# Editing an antibody against a fungal carrier domain

A serine in a Gly-Gly-His-Ser motif is the signature of this site, marking where carrier domains receive their phosphopantetheine arm. The target is the carrier domain of the L-2-aminoadipate reductase large subunit from Candida glabrata, and the binder is an antibody Fv. All structures and binding outcomes here are computed rather than measured.

Target: SEFNQQEREIRDLWLECLPTKPTSISPEDSFFDLGGHSILATKMIFTVKKQLNVELPLGTIFKYPTIKAFAAEVSRLK

Starting design: VH: QVQLQQPGTELVNPGASLKMSCKTSGYSPTPYFIHWVKQTPGQGLEWIGAIIFDYGYASYSQKFKGKATLTTDTSSSTAYMQLSSLTSEDSAVYYCAREEESYLAYWGQGTSVTVSS VL: QIVLTQSPSSLAVSVGEKVTLSCKSSQSLFDKILNKNLLAWYQQKSGRSPKLLLHWASTRESGVPDRFTGSGSGTDFTLTISSVKAEDLAVYYCQQYYVNPLTFGGGTKLEIK

In silico complex, binder last:
Amino acid sequence: SEFNQQEREIRDLWLECLPTKPTSISPEDSFFDLGGHSILATKMIFTVKKQLNVELPLGTIFKYPTIKAFAAEVSRLK
Amino acid sequence: QVQLQQPGTELVNPGASLKMSCKTSGYSPTPYFIHWVKQTPGQGLEWIGAIIFDYGYASYSQKFKGKATLTTDTSSSTAYMQLSSLTSEDSAVYYCAREEESYLAYWGQGTSVTVSS
Amino acid sequence: QIVLTQSPSSLAVSVGEKVTLSCKSSQSLFDKILNKNLLAWYQQKSGRSPKLLLHWASTRESGVPDRFTGSGSGTDFTLTISSVKAEDLAVYYCQQYYVNPLTFGGGTKLEIK
Repeated sequence: SEFNQQEREIRDLWLECLPTKPTSISPEDSFFDLGGHSILATKMIFTVKKQLNVELPLGTIFKYPTIKAFAAEVSRLK
Repeated sequence: QVQLQQPGTELVNPGASLKMSCKTSGYSPTPYFIHWVKQTPGQGLEWIGAIIFDYGYASYSQKFKGKATLTTDTSSSTAYMQLSSLTSEDSAVYYCAREEESYLAYWGQGTSVTVSS
Repeated sequence: QIVLTQSPSSLAVSVGEKVTLSCKSSQSLFDKILNKNLLAWYQQKSGRSPKLLLHWASTRESGVPDRFTGSGSGTDFTLTISSVKAEDLAVYYCQQYYVNPLTFGGGTKLEIK
């Protein structure tokens, strides 16, 4: 699948937060399958607030763990 | 207030499996990780893994992959760890702990496991 | 994985003395995004579970006395007890949560003379 604009923004922020870059990434990839865990989730939420000015509770990533689902929720809150 | 309750003592035979519980109390409005930690006199405190309560995503230390399996049961508010193929090296105290902002803020009292020789 | 080395392994002090416990990390624990050092300190009394004292290297948990202070950054961290009390008899562990697997130091056993 191709990334839309919001999904590309989220992808780039997730890659900034991950300790190692995955070899490939798609909109259907889960944060947790890409190596995410609680401290990385915290970093990602902070980065979203800082760079996209969207306030998200930590629970958001657990409920919407894919790039596609997370990006849709960010778009809804803008 | 957050409380974690674990059985106090388990005596088990070598080669068996053991599934131990960590019952959480109180409502939580957000998902959280439950961590499991092994303590032995010779190796100190060792992180086994963590699981997201309610969603079931689990992460394991490489040392414990294949030894430990983490699950949850949301209807009973209980996290579980199963240890397989028990040996004397598995004799230890096992803690469950709940994180707050990624550090282990709340700890159970620990389950002391003795694998008889 | 990140190795945490604590020193001394044990010490004995008199009530009222100042103690300084060291924790050294094989890698920096400073996170640029959070602007925090991802290190915790725990107190464990005999027969009890660990009790969180400090997180983010220097932030005291609610109810932890002022005599416990944390300092340091990057790879070198210190737990200071400014005036030891008899109830401080315990083993003290540092723990990093910078990267999985989470790892603990070997502990410092504090005894009261």

Binder residues are marked VH or VL and numbered sequentially along each chain, without an antibody numbering scheme. In the starting model, VH loops gather around target Phe32 and Phe62 and reach Ser38, while VL loops cover target His37, Ile39, Lys43 and Phe46. Each round is made from, and compared with, the working design, meaning the best so far.

## Round 1

What would you expect VH glutamate 99 to serine and VH serine 102 to proline to do to binding?

Prediction: Probably weaken it. Beforehand, VH Glu99 hydrogen-bonds to target Ser38 and VH Ser102 rests against target Ile39. The variant cannot be placed reliably, so its contacts are unknown. Losing the carboxylate's hydrogen bond is a plausible cause, but neither edit is isolated. The starting design stays.

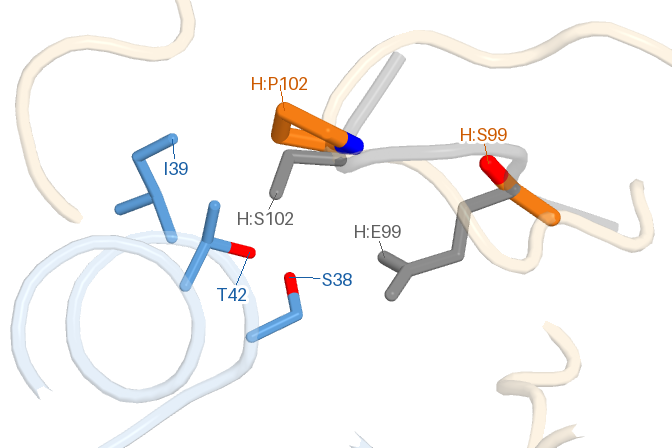
VH glutamate 99 to serine and serine 102 to proline are overlaid on the earlier pose, with old side chains gray, new ones orange, and target Ser38, Ile39 and Thr42 blue. Here and below, any dashes link polar atoms that lie close in one sampled model; a bond that most other predictions lack is treated as absent in the text.

## Round 2

Assume VH tyrosine 55 to valine is introduced. Is binding predicted to drop?

Prediction: No, it stays about level. The tyrosine lies against target Phe62 and Lys63, whereas the smaller valine only grazes Phe62. This suggests that the large ring adds little here. The edit is not kept.

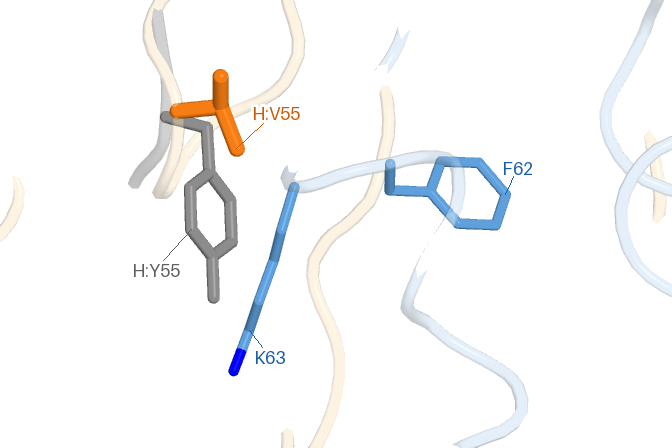
VH tyrosine 55 to valine is shown by target Phe62 and Lys63, with the old binder overlaid on the new pose.

## Round 3

Would the antibody bind better or worse after VH tyrosine 55 to histidine?

Prediction: Far better. In place of tyrosine's contacts with target Phe62 and Lys63, histidine hydrogen-bonds to the Phe62 backbone and leans on target Pro65. Its compact ring offers both a polar nitrogen and a flat face, which probably outweighs VH Ile52 losing touch with Phe62. VH His55 joins the working design.

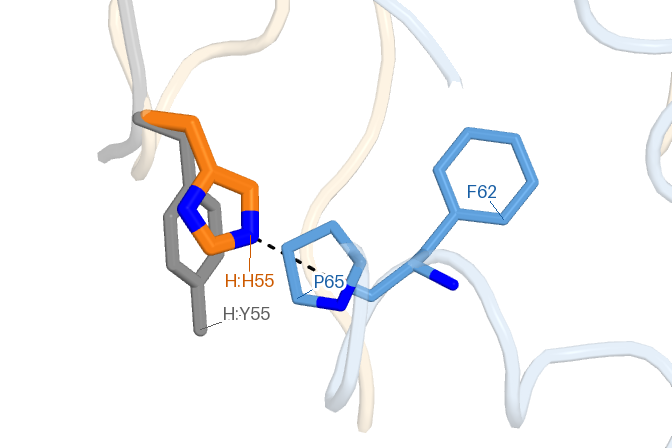
VH tyrosine 55 to histidine is shown by target Phe62 and Pro65, with the old binder overlaid on the new pose.

## Round 4

Does VL tyrosine 97 to histidine give better affinity than the working design has?

Prediction: No, far poorer affinity. Tyrosine only brushes target Ile39, while histidine settles against both His37 and Ile39. Elsewhere, VH Tyr57 leaves target Phe32 and Asp33 for Pro65, VH Ile52 gains target Phe62, and VH His55 gains target Lys63. The local gains do not explain the drop, though the displaced VH Tyr57 might. The edit is dropped.

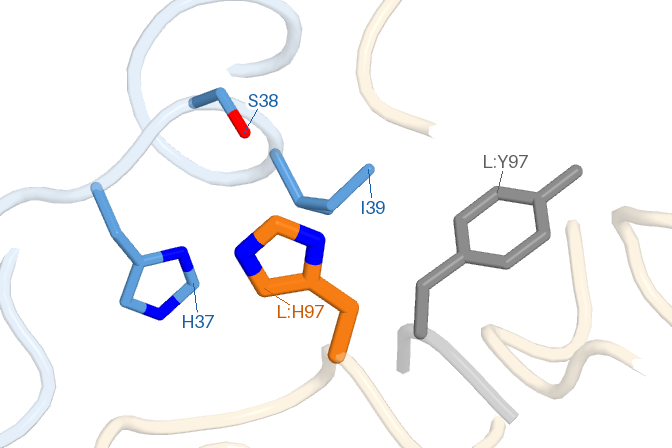
VL tyrosine 97 to histidine is shown with target His37, Ser38 and Ile39.

## Round 5

Does VH histidine 55 to isoleucine hurt binding?

Prediction: Yes, it does. Isoleucine still meets target Phe62, but its hydrocarbon side chain cannot hydrogen-bond to the backbone, and the target Pro65 contact goes too. Nonpolar bulk alone seems a poor substitute, and histidine stays.

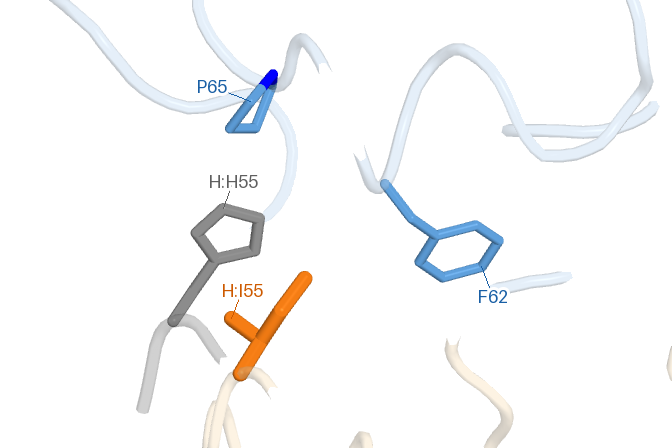
VH histidine 55 to isoleucine is shown with target Phe62 and Pro65.

## Round 6

What, if anything, would you expect from VL leucine 38 to glycine with VL asparagine 100 to glutamine?

Prediction: Probably stronger binding. Leucine sits against target Ile39, which glycine scarcely reaches. Glutamine, one carbon longer than asparagine, keeps the contact with target His37. These contacts do not account for the gain, and neither edit can be credited alone. Both are carried forward.

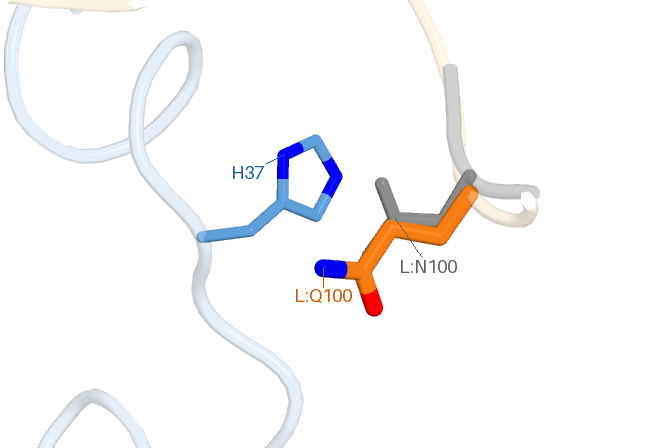
VL asparagine 100 to glutamine is shown with target His37.

## Round 7

Suppose VH histidine 55 to tyrosine and VL glutamine 100 to asparagine are introduced. Is binding predicted to drop?

Prediction: Yes, steeply. Tyrosine gives up the hydrogen bond to the target Phe62 backbone and the Pro65 contact, merely skimming target Ser30 and Phe62. Either amide at VL 100 touches target His37. Round 3 points to the lost histidine, although the VL edit may contribute. Neither is kept.

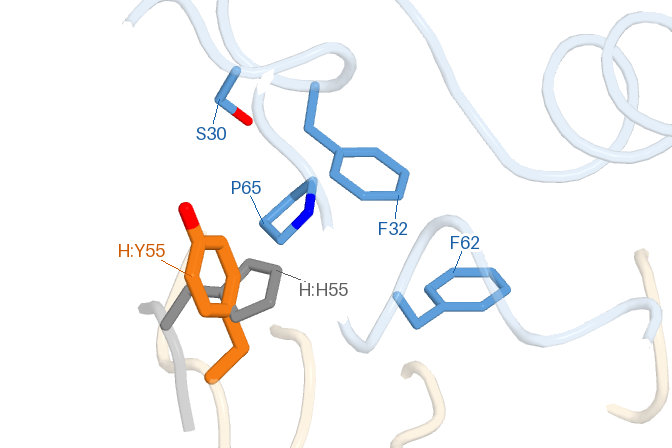
VH histidine 55 to tyrosine is shown with target Ser30, Phe32, Phe62 and Pro65.

## Round 8

Would binding be better or worse after VH proline 31 to valine and VH tyrosine 57 to valine?

Prediction: Far worse, apparently. VH Tyr57 lies against target Phe32 and Asp33 and hydrogen-bonds to the Phe32 backbone, while valine there finds no lasting contact. At VH 31, valine keeps proline's contact with target Phe62 but loses Lys63. VH Thr30, His55 and Ser102 also lose contacts, suggesting that the pair unsettles a wider area. Both edits are dropped.

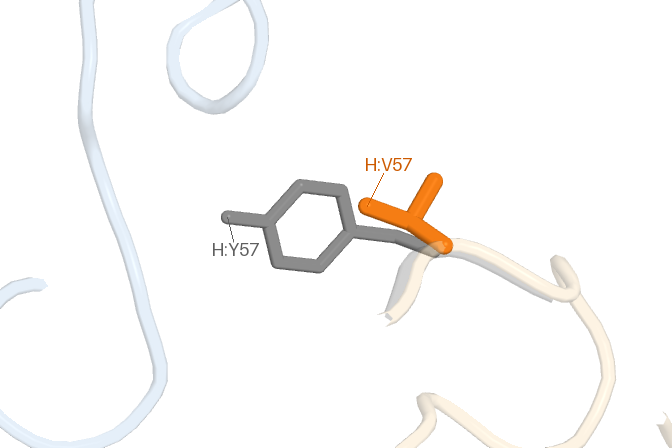
VH tyrosine 57 to valine is shown with the old binder overlaid on the new pose and no target residue near enough to draw.

## Round 9

Do VH histidine 55 to leucine and VL aspartate 31 to serine improve on the working design's affinity?

Prediction: No, affinity is far poorer. Leucine touches target Phe62 without histidine's backbone hydrogen bond or Pro65 contact. Neutral serine cannot replace aspartate's salt bridge to target Lys43. Each edit removes a polar link, so both may share the cost. Neither is kept.

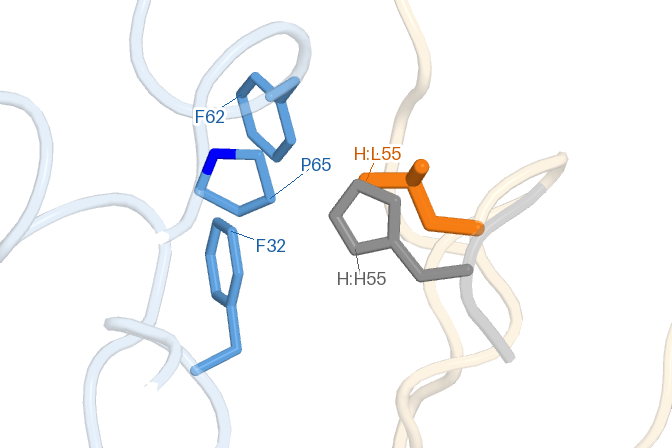
VH histidine 55 to leucine is shown with target Phe32, Phe62 and Pro65.

## Round 10

Do VH phenylalanine 33 to leucine and VL tryptophan 56 to tyrosine hurt binding?

Prediction: Yes, badly. VH Phe33 spans target Phe32 and Phe62, whereas leucine meets Ser38 and Phe62. VL Trp56 rests on target Ile39, whereas tyrosine only brushes Thr42. Both smaller side chains surrender hydrophobic contact, and gains elsewhere, including a hydrogen bond from VH Ser102 to the target Ser38 backbone, apparently cannot compensate. The working design stands.

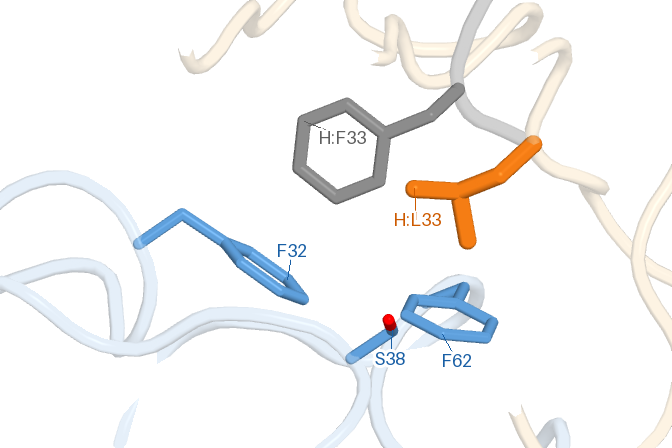
VH phenylalanine 33 to leucine is shown with target Phe32, Ser38 and Phe62.

## Round 11

How would you expect VH serine 102 to proline and VL leucine 34 to isoleucine to affect binding?

Prediction: They probably strengthen it. Both positions keep their target partners: Ser38 and Ile39 for VH 102, and Ile39, Thr42, Lys43 and Phe46 for VL 34. However, VH Glu101 gains hydrogen bonds to the side chain and backbone of target Thr42, and VH Ile52 regains target Phe62. Proline may stiffen the loop and position the neighbouring glutamate, though the edits are not separated here. Its presence also hints that round 1 suffers from losing VH Glu99. Both edits are carried forward.

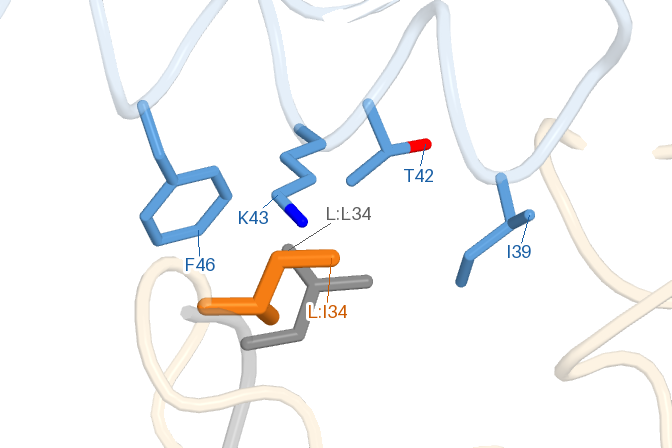
VL leucine 34 to isoleucine is shown with target Ile39, Thr42, Lys43 and Phe46.

## Round 12

Assume VH phenylalanine 33 to leucine and VH proline 102 to serine are introduced. Is binding predicted to fall?

Prediction: Yes, a long way. Leucine keeps target Phe62 but loses Phe32. Serine trades proline's contacts with target Ser38 and Ile39 for a hydrogen bond to Thr42, while VH Glu101 loses its own bonds to that threonine. A new hydrogen bond need not be a net gain. Both edits are dropped.

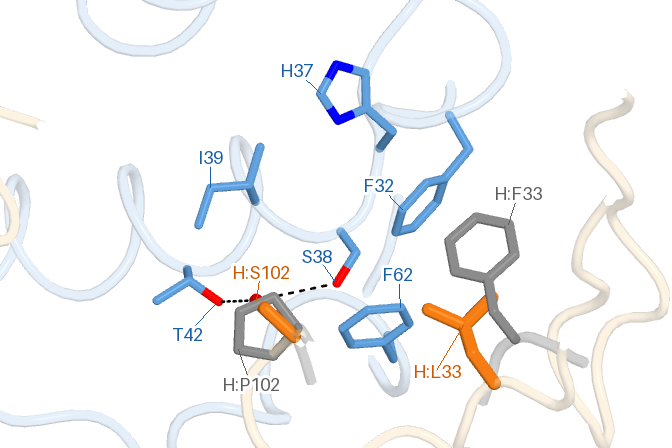
VH phenylalanine 33 to leucine and proline 102 to serine are shown with target Phe32, His37, Ser38, Ile39, Thr42 and Phe62.

## Round 13

Would the antibody bind better or worse after VH glutamate 101 to glycine and VL isoleucine 34 to leucine?

Prediction: Worse, it seems. VH Glu101 fits among target Ala41, Thr42, Leu58 and Phe62, hydrogen-bonding to Thr42 and the Gly59 backbone. Glycine, with no side chain, just grazes target Ser38. VL 34 keeps the same partners, so the missing glutamate is the likelier cause. Neither edit is kept.

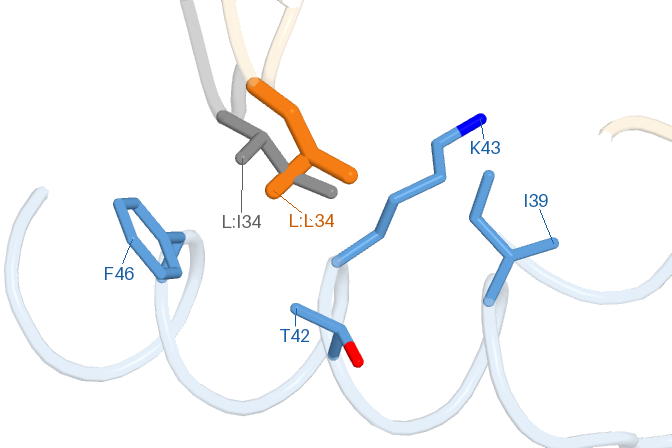
VL isoleucine 34 to leucine is shown with target Ile39, Thr42, Lys43 and Phe46.

## Round 14

Do VH phenylalanine 33 to leucine and VH glutamate 101 to aspartate give better affinity than the working design has?

Prediction: No, much poorer affinity. Leucine again loses target Phe32. Aspartate keeps glutamate's charge but, of its contacts, only target Leu58, probably because it is too short to make the hydrogen bonds. Each edit's share is unclear, and both are dropped.

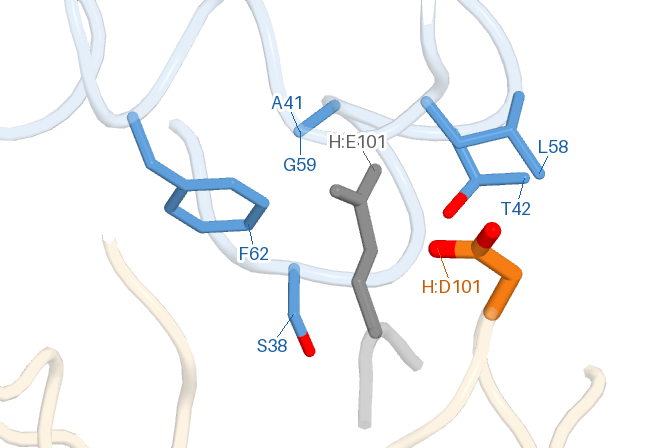
VH glutamate 101 to aspartate is shown with target Ser38, Ala41, Thr42, Leu58, Gly59 and Phe62.

## Round 15

Does VH phenylalanine 33 to leucine, on its own, hurt binding?

Prediction: Yes, severely. Leucine holds target Phe62 but not Phe32, VH Tyr57 loses target Asp33, and VH Glu101 loses its hydrogen bonds to target Thr42. The aromatic ring seems both to bridge the target's phenylalanines and to support nearby contacts. This edit could by itself explain rounds 10, 12 and 14, leaving the cost of its companions uncertain. Phenylalanine stays.

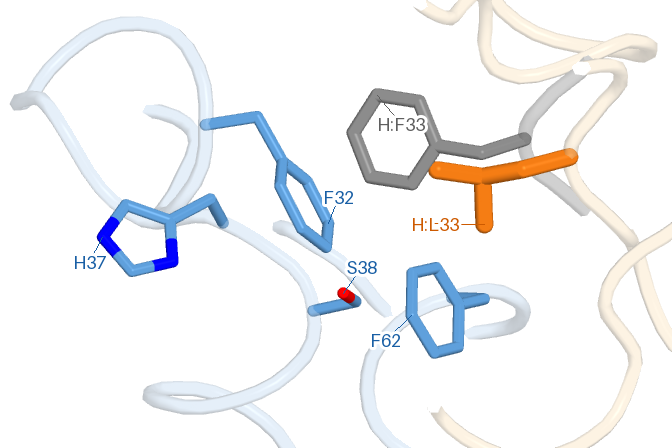
VH phenylalanine 33 to leucine is shown with target Phe32, His37, Ser38 and Phe62.

## Round 16

What would you expect VL tyrosine 98 to phenylalanine to do to binding?

Prediction: Probably nothing. Either ring makes only glancing contact with target Ile39, so the hydroxyl appears to matter little. The working design is unchanged.

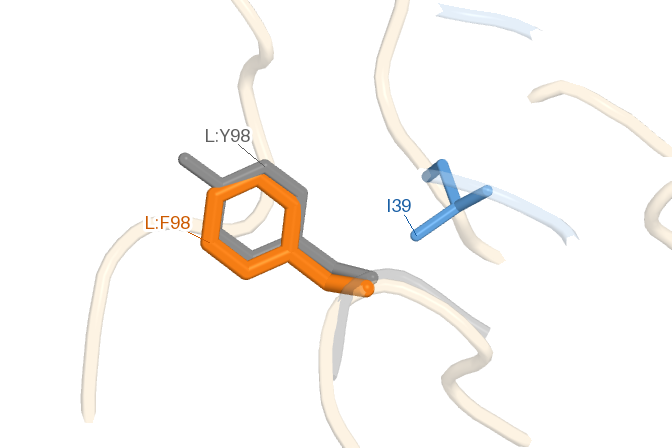
VL tyrosine 98 to phenylalanine is shown with target Ile39.

## What this target wants

The best design comes from round 11 and is predicted to bind far better than the start, with a confidently modelled interface. It carries VH His55 and Pro102 and VL Ile34, Gly38 and Gln100.

Final design: VH: QVQLQQPGTELVNPGASLKMSCKTSGYSPTPYFIHWVKQTPGQGLEWIGAIIFDHGYASYSQKFKGKATLTTDTSSSTAYMQLSSLTSEDSAVYYCAREEEPYLAYWGQGTSVTVSS VL: QIVLTQSPSSLAVSVGEKVTLSCKSSQSLFDKIINKNGLAWYQQKSGRSPKLLLHWASTRESGVPDRFTGSGSGTDFTLTISSVKAEDLAVYYCQQYYVQPLTFGGGTKLEIK

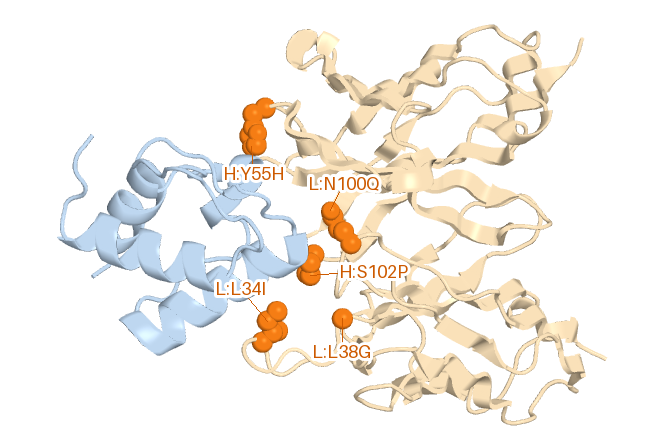
The final complex shows the target in pale blue, the binder in pale orange, and side chains that differ from the start as orange spheres.

Around target Phe32 and Phe62, the predictions favor phenylalanine at VH 33 and histidine at VH 55, both supported by single edits. The histidine's backbone hydrogen bond is a tentative explanation, since it is not among the final model's main contacts. VH Tyr57, with a ring and a hydrogen bond at target Phe32, has support from a paired edit.

Along the target helix from Ser38 to Phe46, the favored design places long carboxylates at VH 99 and 101 for Ser38 and Thr42, with proline at VH 102. VL Ile34 and Trp56 give hydrophobic cover to target Ile39, VL Asp31 pairs with target Lys43, and VL Gln100 meets nearby His37. These preferences rest on contacts and paired edits, so they are less certain.

The predictions argue against leucine at VH 33, aliphatic replacements for VH His55, and histidine at VL 97. More tentatively, they favor keeping the polar side chains long enough to reach the target's hydroxyls and backbone.